Engineer: The target is a Lar family restriction alleviation protein from Aeromonas: MQHEPINHCPFCAGVGVAFTKDDQTGGPFNAAYLAASEDGVCVTAFVFCHECGAKGPPVEDEVYLAEQVPELEVEAVRLWNGRNADRR

The starting minibinder is: SPALYRPPDLRKPGDLEIYRRFIKQVAANRGVELSDEQAENLADANSRLVEQGRISAKEADRLIKRLFRDHPDEIDANPGALLERLAAQQ

Predicted structure:
């Protein structure tokens, strides 16, 4: 699943990057960890600016399939782009 | 919290995943769709350059941006080779 183009950061014009965090570990979502788990994994998807670290609105969910993560990132990008509409 | 942001450390394997996403996004911003293998190849090339002390992390970011700005039509299966050539010309 593909997300729309990511707007540059409204604060510093840096490159926005979509990312999904595993809420339990605090680190990157890991598909192999999910595959080894009998339970779902709580995740947070968001865009952040690579340059300054500004974060967009989070998309939180519990995922049972790795394919669900791209769907969350699509929504996170949409929120990031929409959040900045009045400032473009 | 945004106050606790730290940039990816190219010497750490976990941070390389974050850096590959940055590379793919820089390429996408220039109309280039990278495979995961191409992004990994570029991240590894920059990681080696930084680890060897040949460029800083900031220079590594600029090198990626320069690659896709100036050479978007020259991206092949081993784009790290071109990246290393650009680094050597600095």
């Amino acid at each position: 699943m593909q997300h729309e183009p990511i707007n540059h950061c409204p604060f510093c014009a840096g490159v926005g990057v979509a990312f999904t965090k595993d809420d339990q570990t605090g680190g990157p979502f890991n598909a192999a960890y999910l595959a080894a788990s009998e339970d779902g994994v709580c995740v947070t998807a968001f865009v952040f600016c690579h340059e300054c670290g500004a974060k967009g609105p989070p998309v939180e969910d519990e995922v049972y399939l790795a394919e669900q993560v791209p769907e969350l990132e699509v929504e996170a990008v949409r929120l990031w782009n929409g959040r900045n509409a009045d400032r473009r | 919290s945004p106050a606790l942001y730290r940039p990816p450390d190219l010497r750490k394997p976990g941070d390389l995943e974050i850096y590959r996403r940055f590379i793919k996004q820089v390429a996408a911003n220039r109309g280039v769709e990278l495979s995961d293998e191409q992004a990994e190849n570029l991240a590894d090339a920059n990681s080696r350059l930084v680890e060897q002390g040949r460029i800083s992390a900031k220079e590594a970011d600029r090198l990626i941006k320069r690659l896709f700005r100036d050479h978007p039509d020259e991206i092949d299966a081993n784009p790290g080779a071109l990246l290393e050539r650009l680094a050597a010309q600095q």

Analyst: All structures and outcomes here are computed, from predicted complexes assessed at the binding interface, and none is measured.

Engineer: What does Y5F/I18A/F22W do to the binder?

Analyst: It ranks far below the start, with no reliable binding pose. Originally, binder Y5 and I18 rest against target F48, I18 also meets F19, and binder F22 covers target V15, V17 and H50. Removing a hydroxyl, shrinking one side chain and enlarging another could each disturb that largely hydrophobic fit.

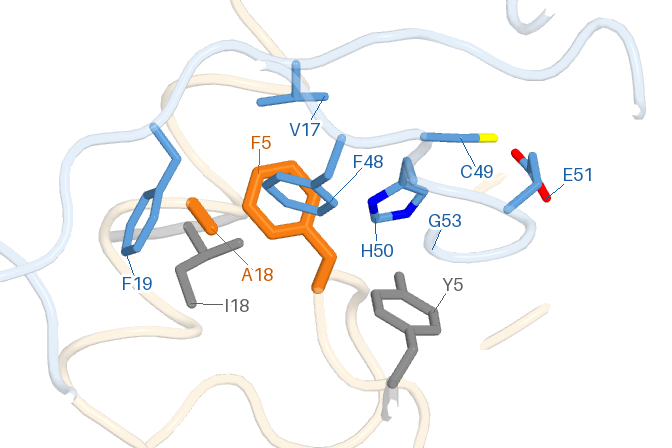
Y5F and I18A overlaid on the earlier pose near target F19, F48 and H50, with old side chains gray, new ones orange and target residues blue. In every panel, a dashed line is a polar contact in that particular model; the text counts only contacts that most of the models share.

Engineer: And K65Y?

Analyst: Computed binding drops sharply. K65, in the binder's third helix, forms a salt bridge with target E51, which neutral tyrosine cannot replace. The variant has no dependable pose, so losing that charge pair is only a plausible cause.

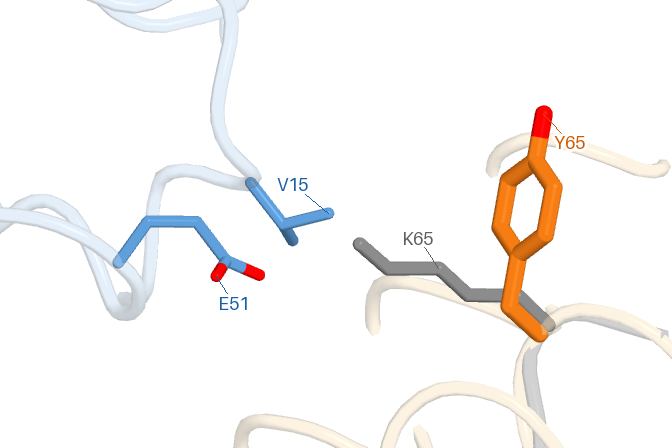
K65Y overlaid on the earlier pose beside target V15 and E51.

Engineer: How does F22R fare?

Analyst: It scores far below the start, and its placement is uncertain. The phenylalanine, in the binder's first helix, lies across target V15, V17 and H50. Arginine brings a charge that is probably costly to bury against valines.

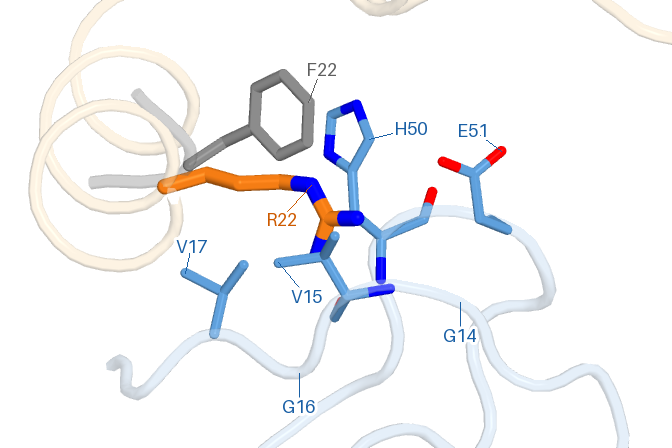
F22R on the earlier pose, with target V15, V17 and H50.

Engineer: What about S1Q/Y5L/R21E?

Analyst: It ranks much worse, without a trustworthy pose. Binder S1 has no steady contact, but Y5 meets target F48, and binder R21 lies against target A18 and F19, hydrogen-bonds to the A18 backbone and pairs with E73. Glutamate could repel E73, though the combined mutations prevent assigning blame.

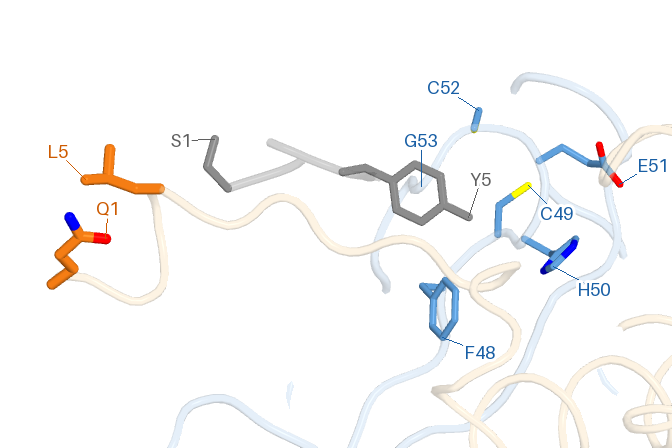
Y5L and S1Q on the earlier pose, with target F48 and H50 among the residues shown.

Engineer: What happens with P7R/K24T?

Analyst: It ranks better and becomes the running best. Binder P7, in the opening loop, has no steady contact, whereas R7 forms a salt bridge with target E51. Binder position 24 has no lasting contact as either lysine or threonine, and R21 loses its packing against target A18. The new charge pair is the likeliest benefit, although neither mutation is tested alone.

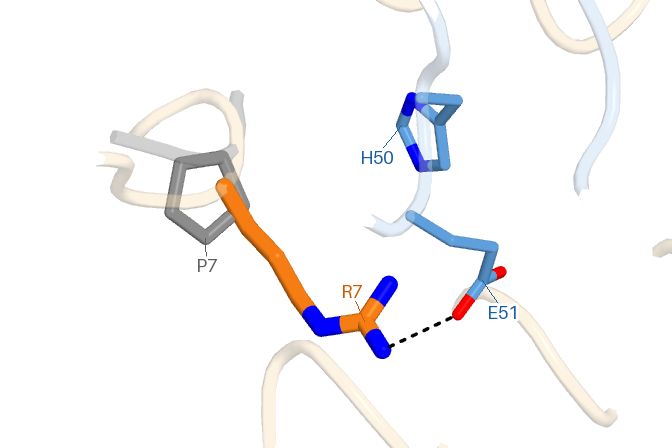
P7R beside target H50 and E51.

Engineer: Building on that, what does R21K give?

Analyst: It ranks far below the running best. Lysine keeps the salt bridge with target E73 but loses arginine's hydrogen bond to the A18 backbone and its contact with F19. Binder E17 also comes away from target P28. Positive charge alone is apparently not enough here.

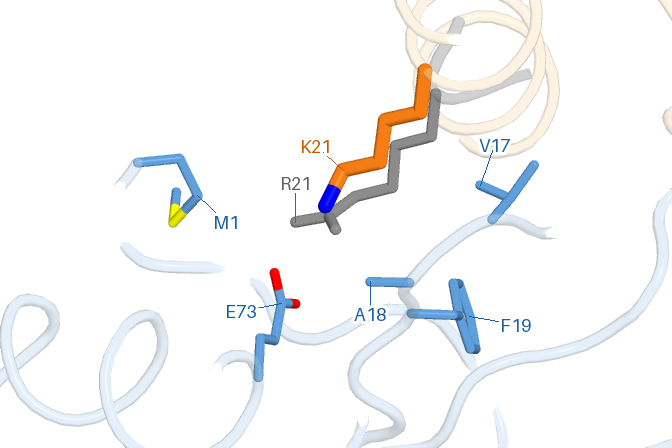
R21K with target A18, F19 and E73.

Engineer: And Y5T/Y19W/R21K?

Analyst: Computed binding falls steeply, and no pose is convincing. In the running best, binder Y5 spans target F48 and H50 through G53 and hydrogen-bonds to the H50 backbone, while binder Y19 also leans on H50. Threonine could hardly cover that surface, but R21K is already damaging alone, so this says little about the other mutations.

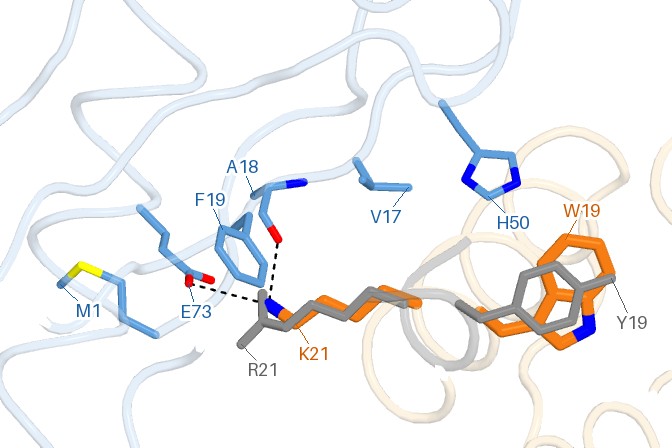
R21K and Y19W near target F19, H50 and E73.

Engineer: What about E17L/Q25I?

Analyst: It scores much lower and cannot be placed reliably. Binder E17 meets target P28, and binder Q25 meets target I6 and V15. Those nonpolar partners might seem to invite leucine and isoleucine, so the old contacts do not explain the loss.

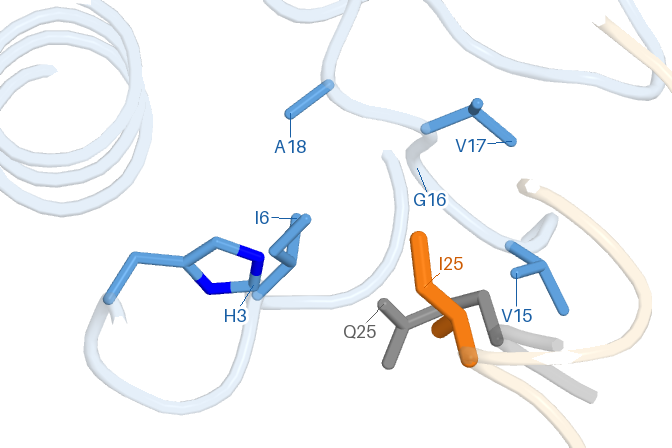
Q25I near target I6 and V15.

Engineer: How does N29R do?

Analyst: It is computed to be strongly unfavorable, with no settled pose. Binder N29 only grazes target H8 and V15. A long, charged arginine may be hard to accommodate there, but such light contacts leave the cause unclear.

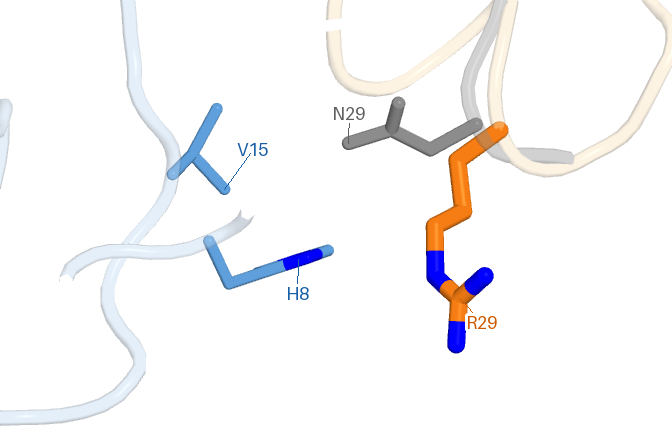
N29R overlaid on the earlier pose by target H8 and V15.

Engineer: And E17Q?

Analyst: It ranks higher and is carried forward. Binder glutamine rests against target P28 just as glutamate does, so the contacts show no reason for the gain. Removing a negative charge may help against a target rich in acidic residues.

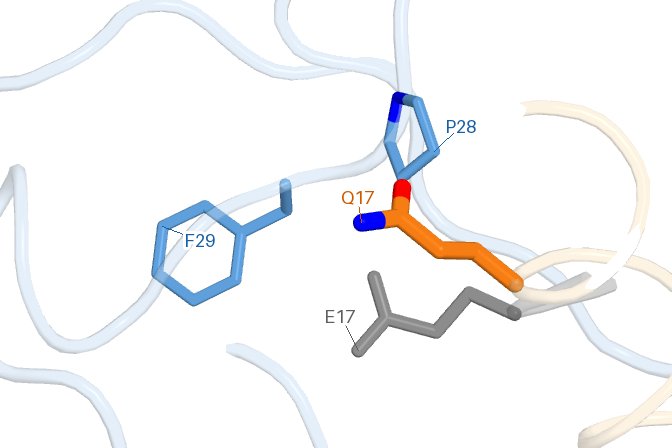
E17Q beside target P28 and F29.

Engineer: From there, what does Q17R/R21D/Q25G do?

Analyst: It ranks far lower, and the pose becomes uncertain. Binder Q17's contact with target P28 is at stake, along with R21's links to target A18, F19 and E73 and Q25's contact with target I6. Aspartate could repel E73, and glycine both removes a side chain and tends to loosen helices.

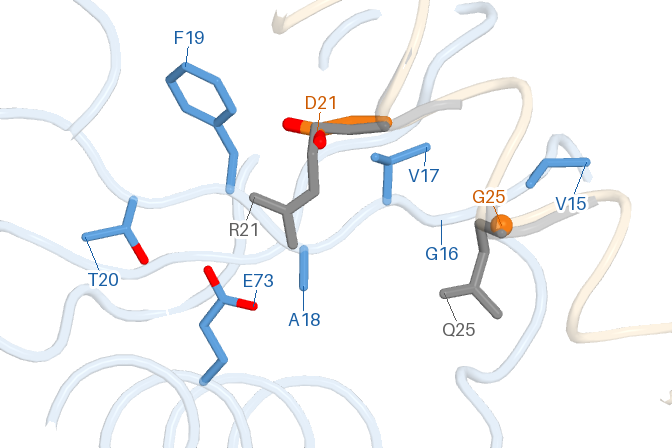
Q25G and R21D on the earlier pose, with target V15, A18, F19 and E73.

Engineer: What about R21L/A28V/K65Y?

Analyst: Computed binding goes up, making this the running best. Binder L21 gives up arginine's hydrogen bond and salt bridge and only brushes target V17, A18 and F19. Binder V28 reaches target H3, E4 and P5, where alanine has no steady contact. Binder Y65 settles against target V15, replacing a lysine that by now only skims V15 and E51.

K65Y alone is very unfavorable in the starting design, so context matters. Perhaps binder R7 pairing with target E51 makes the lysine dispensable, but no single mutation can be credited.

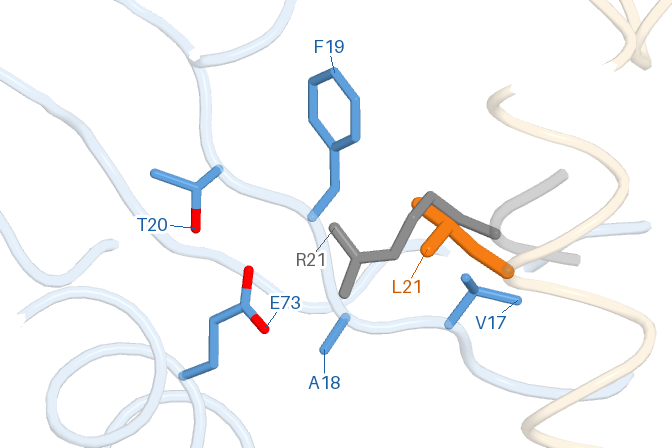
R21L with target V17, A18, F19 and E73.

Engineer: On that design, how does L21M/V28T/V32H fare?

Analyst: It scores far below the running best. Binder M21 gains firmer contact with target F19, and Q17 with P28, but T28 loses valine's hold on target H3, E4 and P5. Binder position 32 has no steady contact either way. The hydrogen bonds from binder Q25 and N29 to the target's E4 and I6 backbone disappear, as does binder Y5's contact with E51. A looser grip on the target's N-terminal stretch may explain the drop.

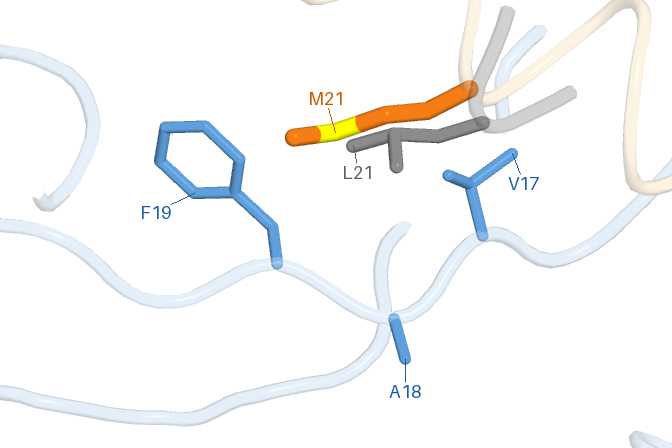
L21M beside target V17, A18 and F19.

Engineer: And I18Y?

Analyst: It ranks worse. Tyrosine keeps isoleucine's contact with target F19 and adds P28, while binder Q25 gains a hydrogen bond to target Q2. However, binder F22 loses target V17, and binder Y5 loses target E51. The larger ring may shift the binder at the expense of existing contacts.

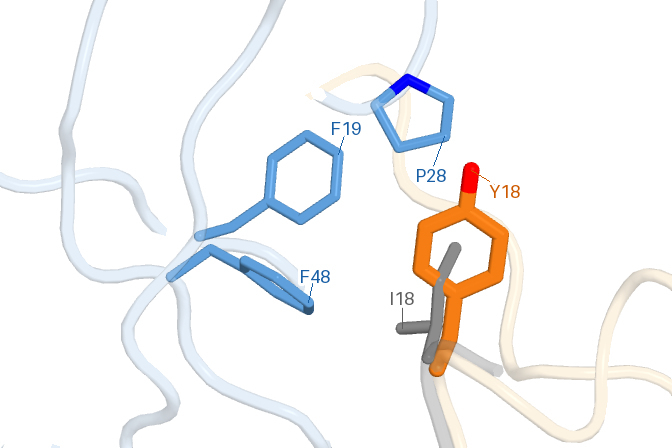
I18Y among target F19, P28 and F48.

Engineer: What does L21G do?

Analyst: Computed binding goes down a long way. Leucine lightly touches target V17, A18 and F19, while glycine retains only a faint contact with V17. Even loose coverage may matter, or glycine may destabilize the binder helix that carries so much of the interface.

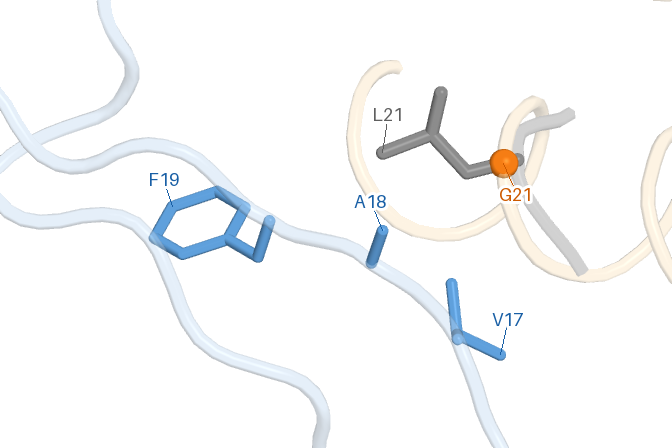
L21G near target V17, A18 and F19.

Engineer: What about Y5K/L21I/F22V?

Analyst: It ranks much lower, with no credible pose. It removes the binder's Y5 ring from the target's F48 to G53 region and its F22 ring from target V15, V17 and H50, and alters the light contact at binder position 21. Lysine and valine probably cannot replace those broad surfaces, though their effects are not separated.

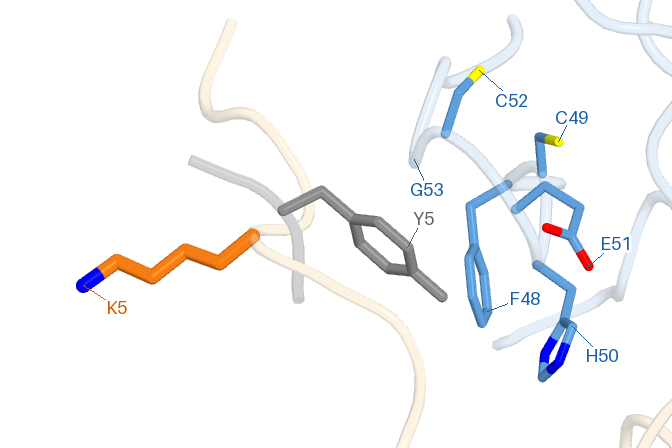
Y5K overlaid on the earlier pose near target F48, H50 and E51.

Engineer: And F22W/Q25G?

Analyst: It is computed to be highly unfavorable, and its placement is unreliable. Binder Q25 now hydrogen-bonds to the target's E4 backbone and lies against I6 and V15. Glycine removes that side chain, while tryptophan may crowd binder F22's site on target V15, V17 and H50. Either could be responsible.

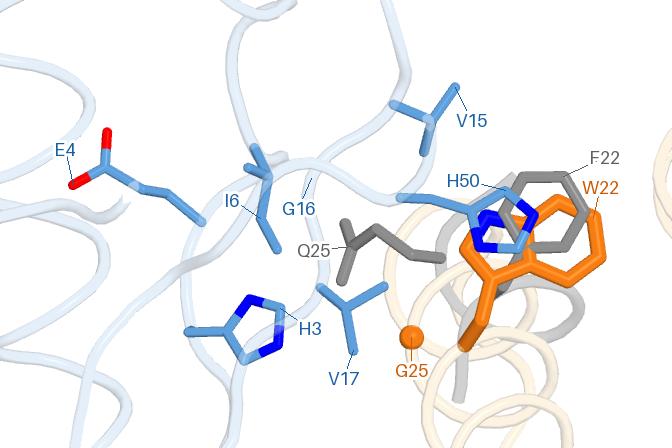
F22W and Q25G with target E4, I6, V15, V17 and H50.

Engineer: How does V32H do alone?

Analyst: It ranks about level with the running best, which stays unchanged. Valine in this binder loop has no steady contact, and histidine just grazes target Q2, while binder L21 sits more firmly on target F19. This suggests that the earlier L21M/V28T/V32H loss comes mainly from its other mutations.

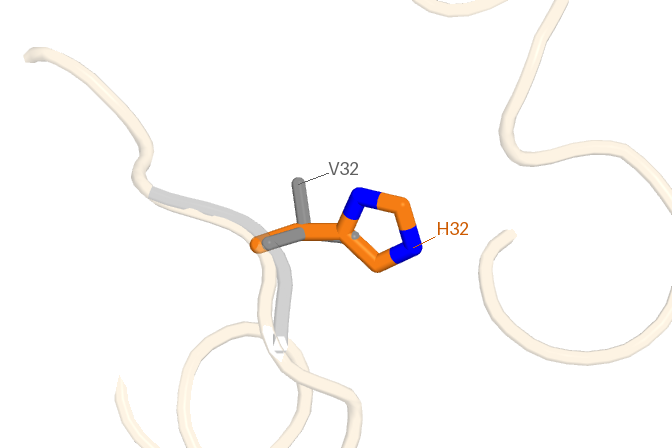
V32H, with no target residue close enough to be drawn.

Engineer: What about V26L/E33H?

Analyst: It scores far lower. Binder V26 sits against target V15, but leucine scarcely reaches it despite being larger, and binder F22 loses target V17. Binder position 33 has no steady contact before or after. Leucine's shape may disturb the local fit, though an indirect effect of E33H remains possible.

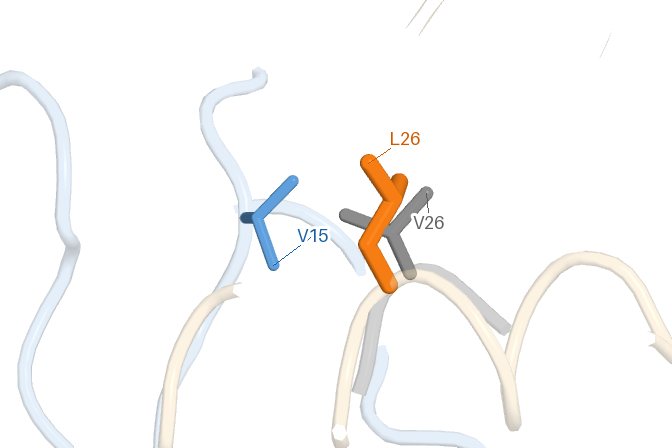
V26L beside target V15.

Engineer: Which design is best overall?

Analyst: The one carrying P7R/E17Q/R21L/K24T/A28V/K65Y ranks far above the start and has a confidently predicted interface. Its sequence is: SPALYRRPDLRKPGDLQIYRLFITQVAVNRGVELSDEQAENLADANSRLVEQGRISAKEADRLIYRLFRDHPDEIDANPGALLERLAAQQ

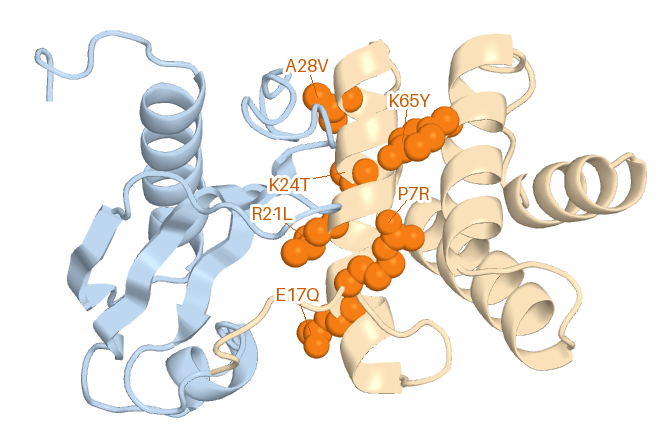
The final complex, with the target pale blue, the binder pale orange and side chains that differ from the start as orange spheres.

Engineer: What does this target want from a binder?

Analyst: The predictions favor hydrophobic coverage of target V15, V17 and F19, supplied by binder F22, a compact V26, Y65 and I18. Around target H50, they favor binder Y5's broad ring and backbone hydrogen bond, supported by P8, Y19 and a hydrogen bond from D61. Positive R7 complements target E51, which also lies near the binder's negative D61.

Along the target's N-terminal stretch, the best design uses a small hydrophobic V28, with the amides Q25 and N29 hydrogen-bonding to the backbone. Neutral glutamine is preferred to glutamate at binder position 17. Position 21 accommodates arginine or, alongside V28 and Y65, leucine, while position 32 tolerates histidine.

On the binder, the predictions argue against arginine at 22 or 29, lysine or glycine at 21, and tyrosine at 18. Variants replacing Y5 or Q25 also rank far lower, though always with other mutations present. An added contact can cost existing ones, so a larger side chain is no guarantee of better predicted binding.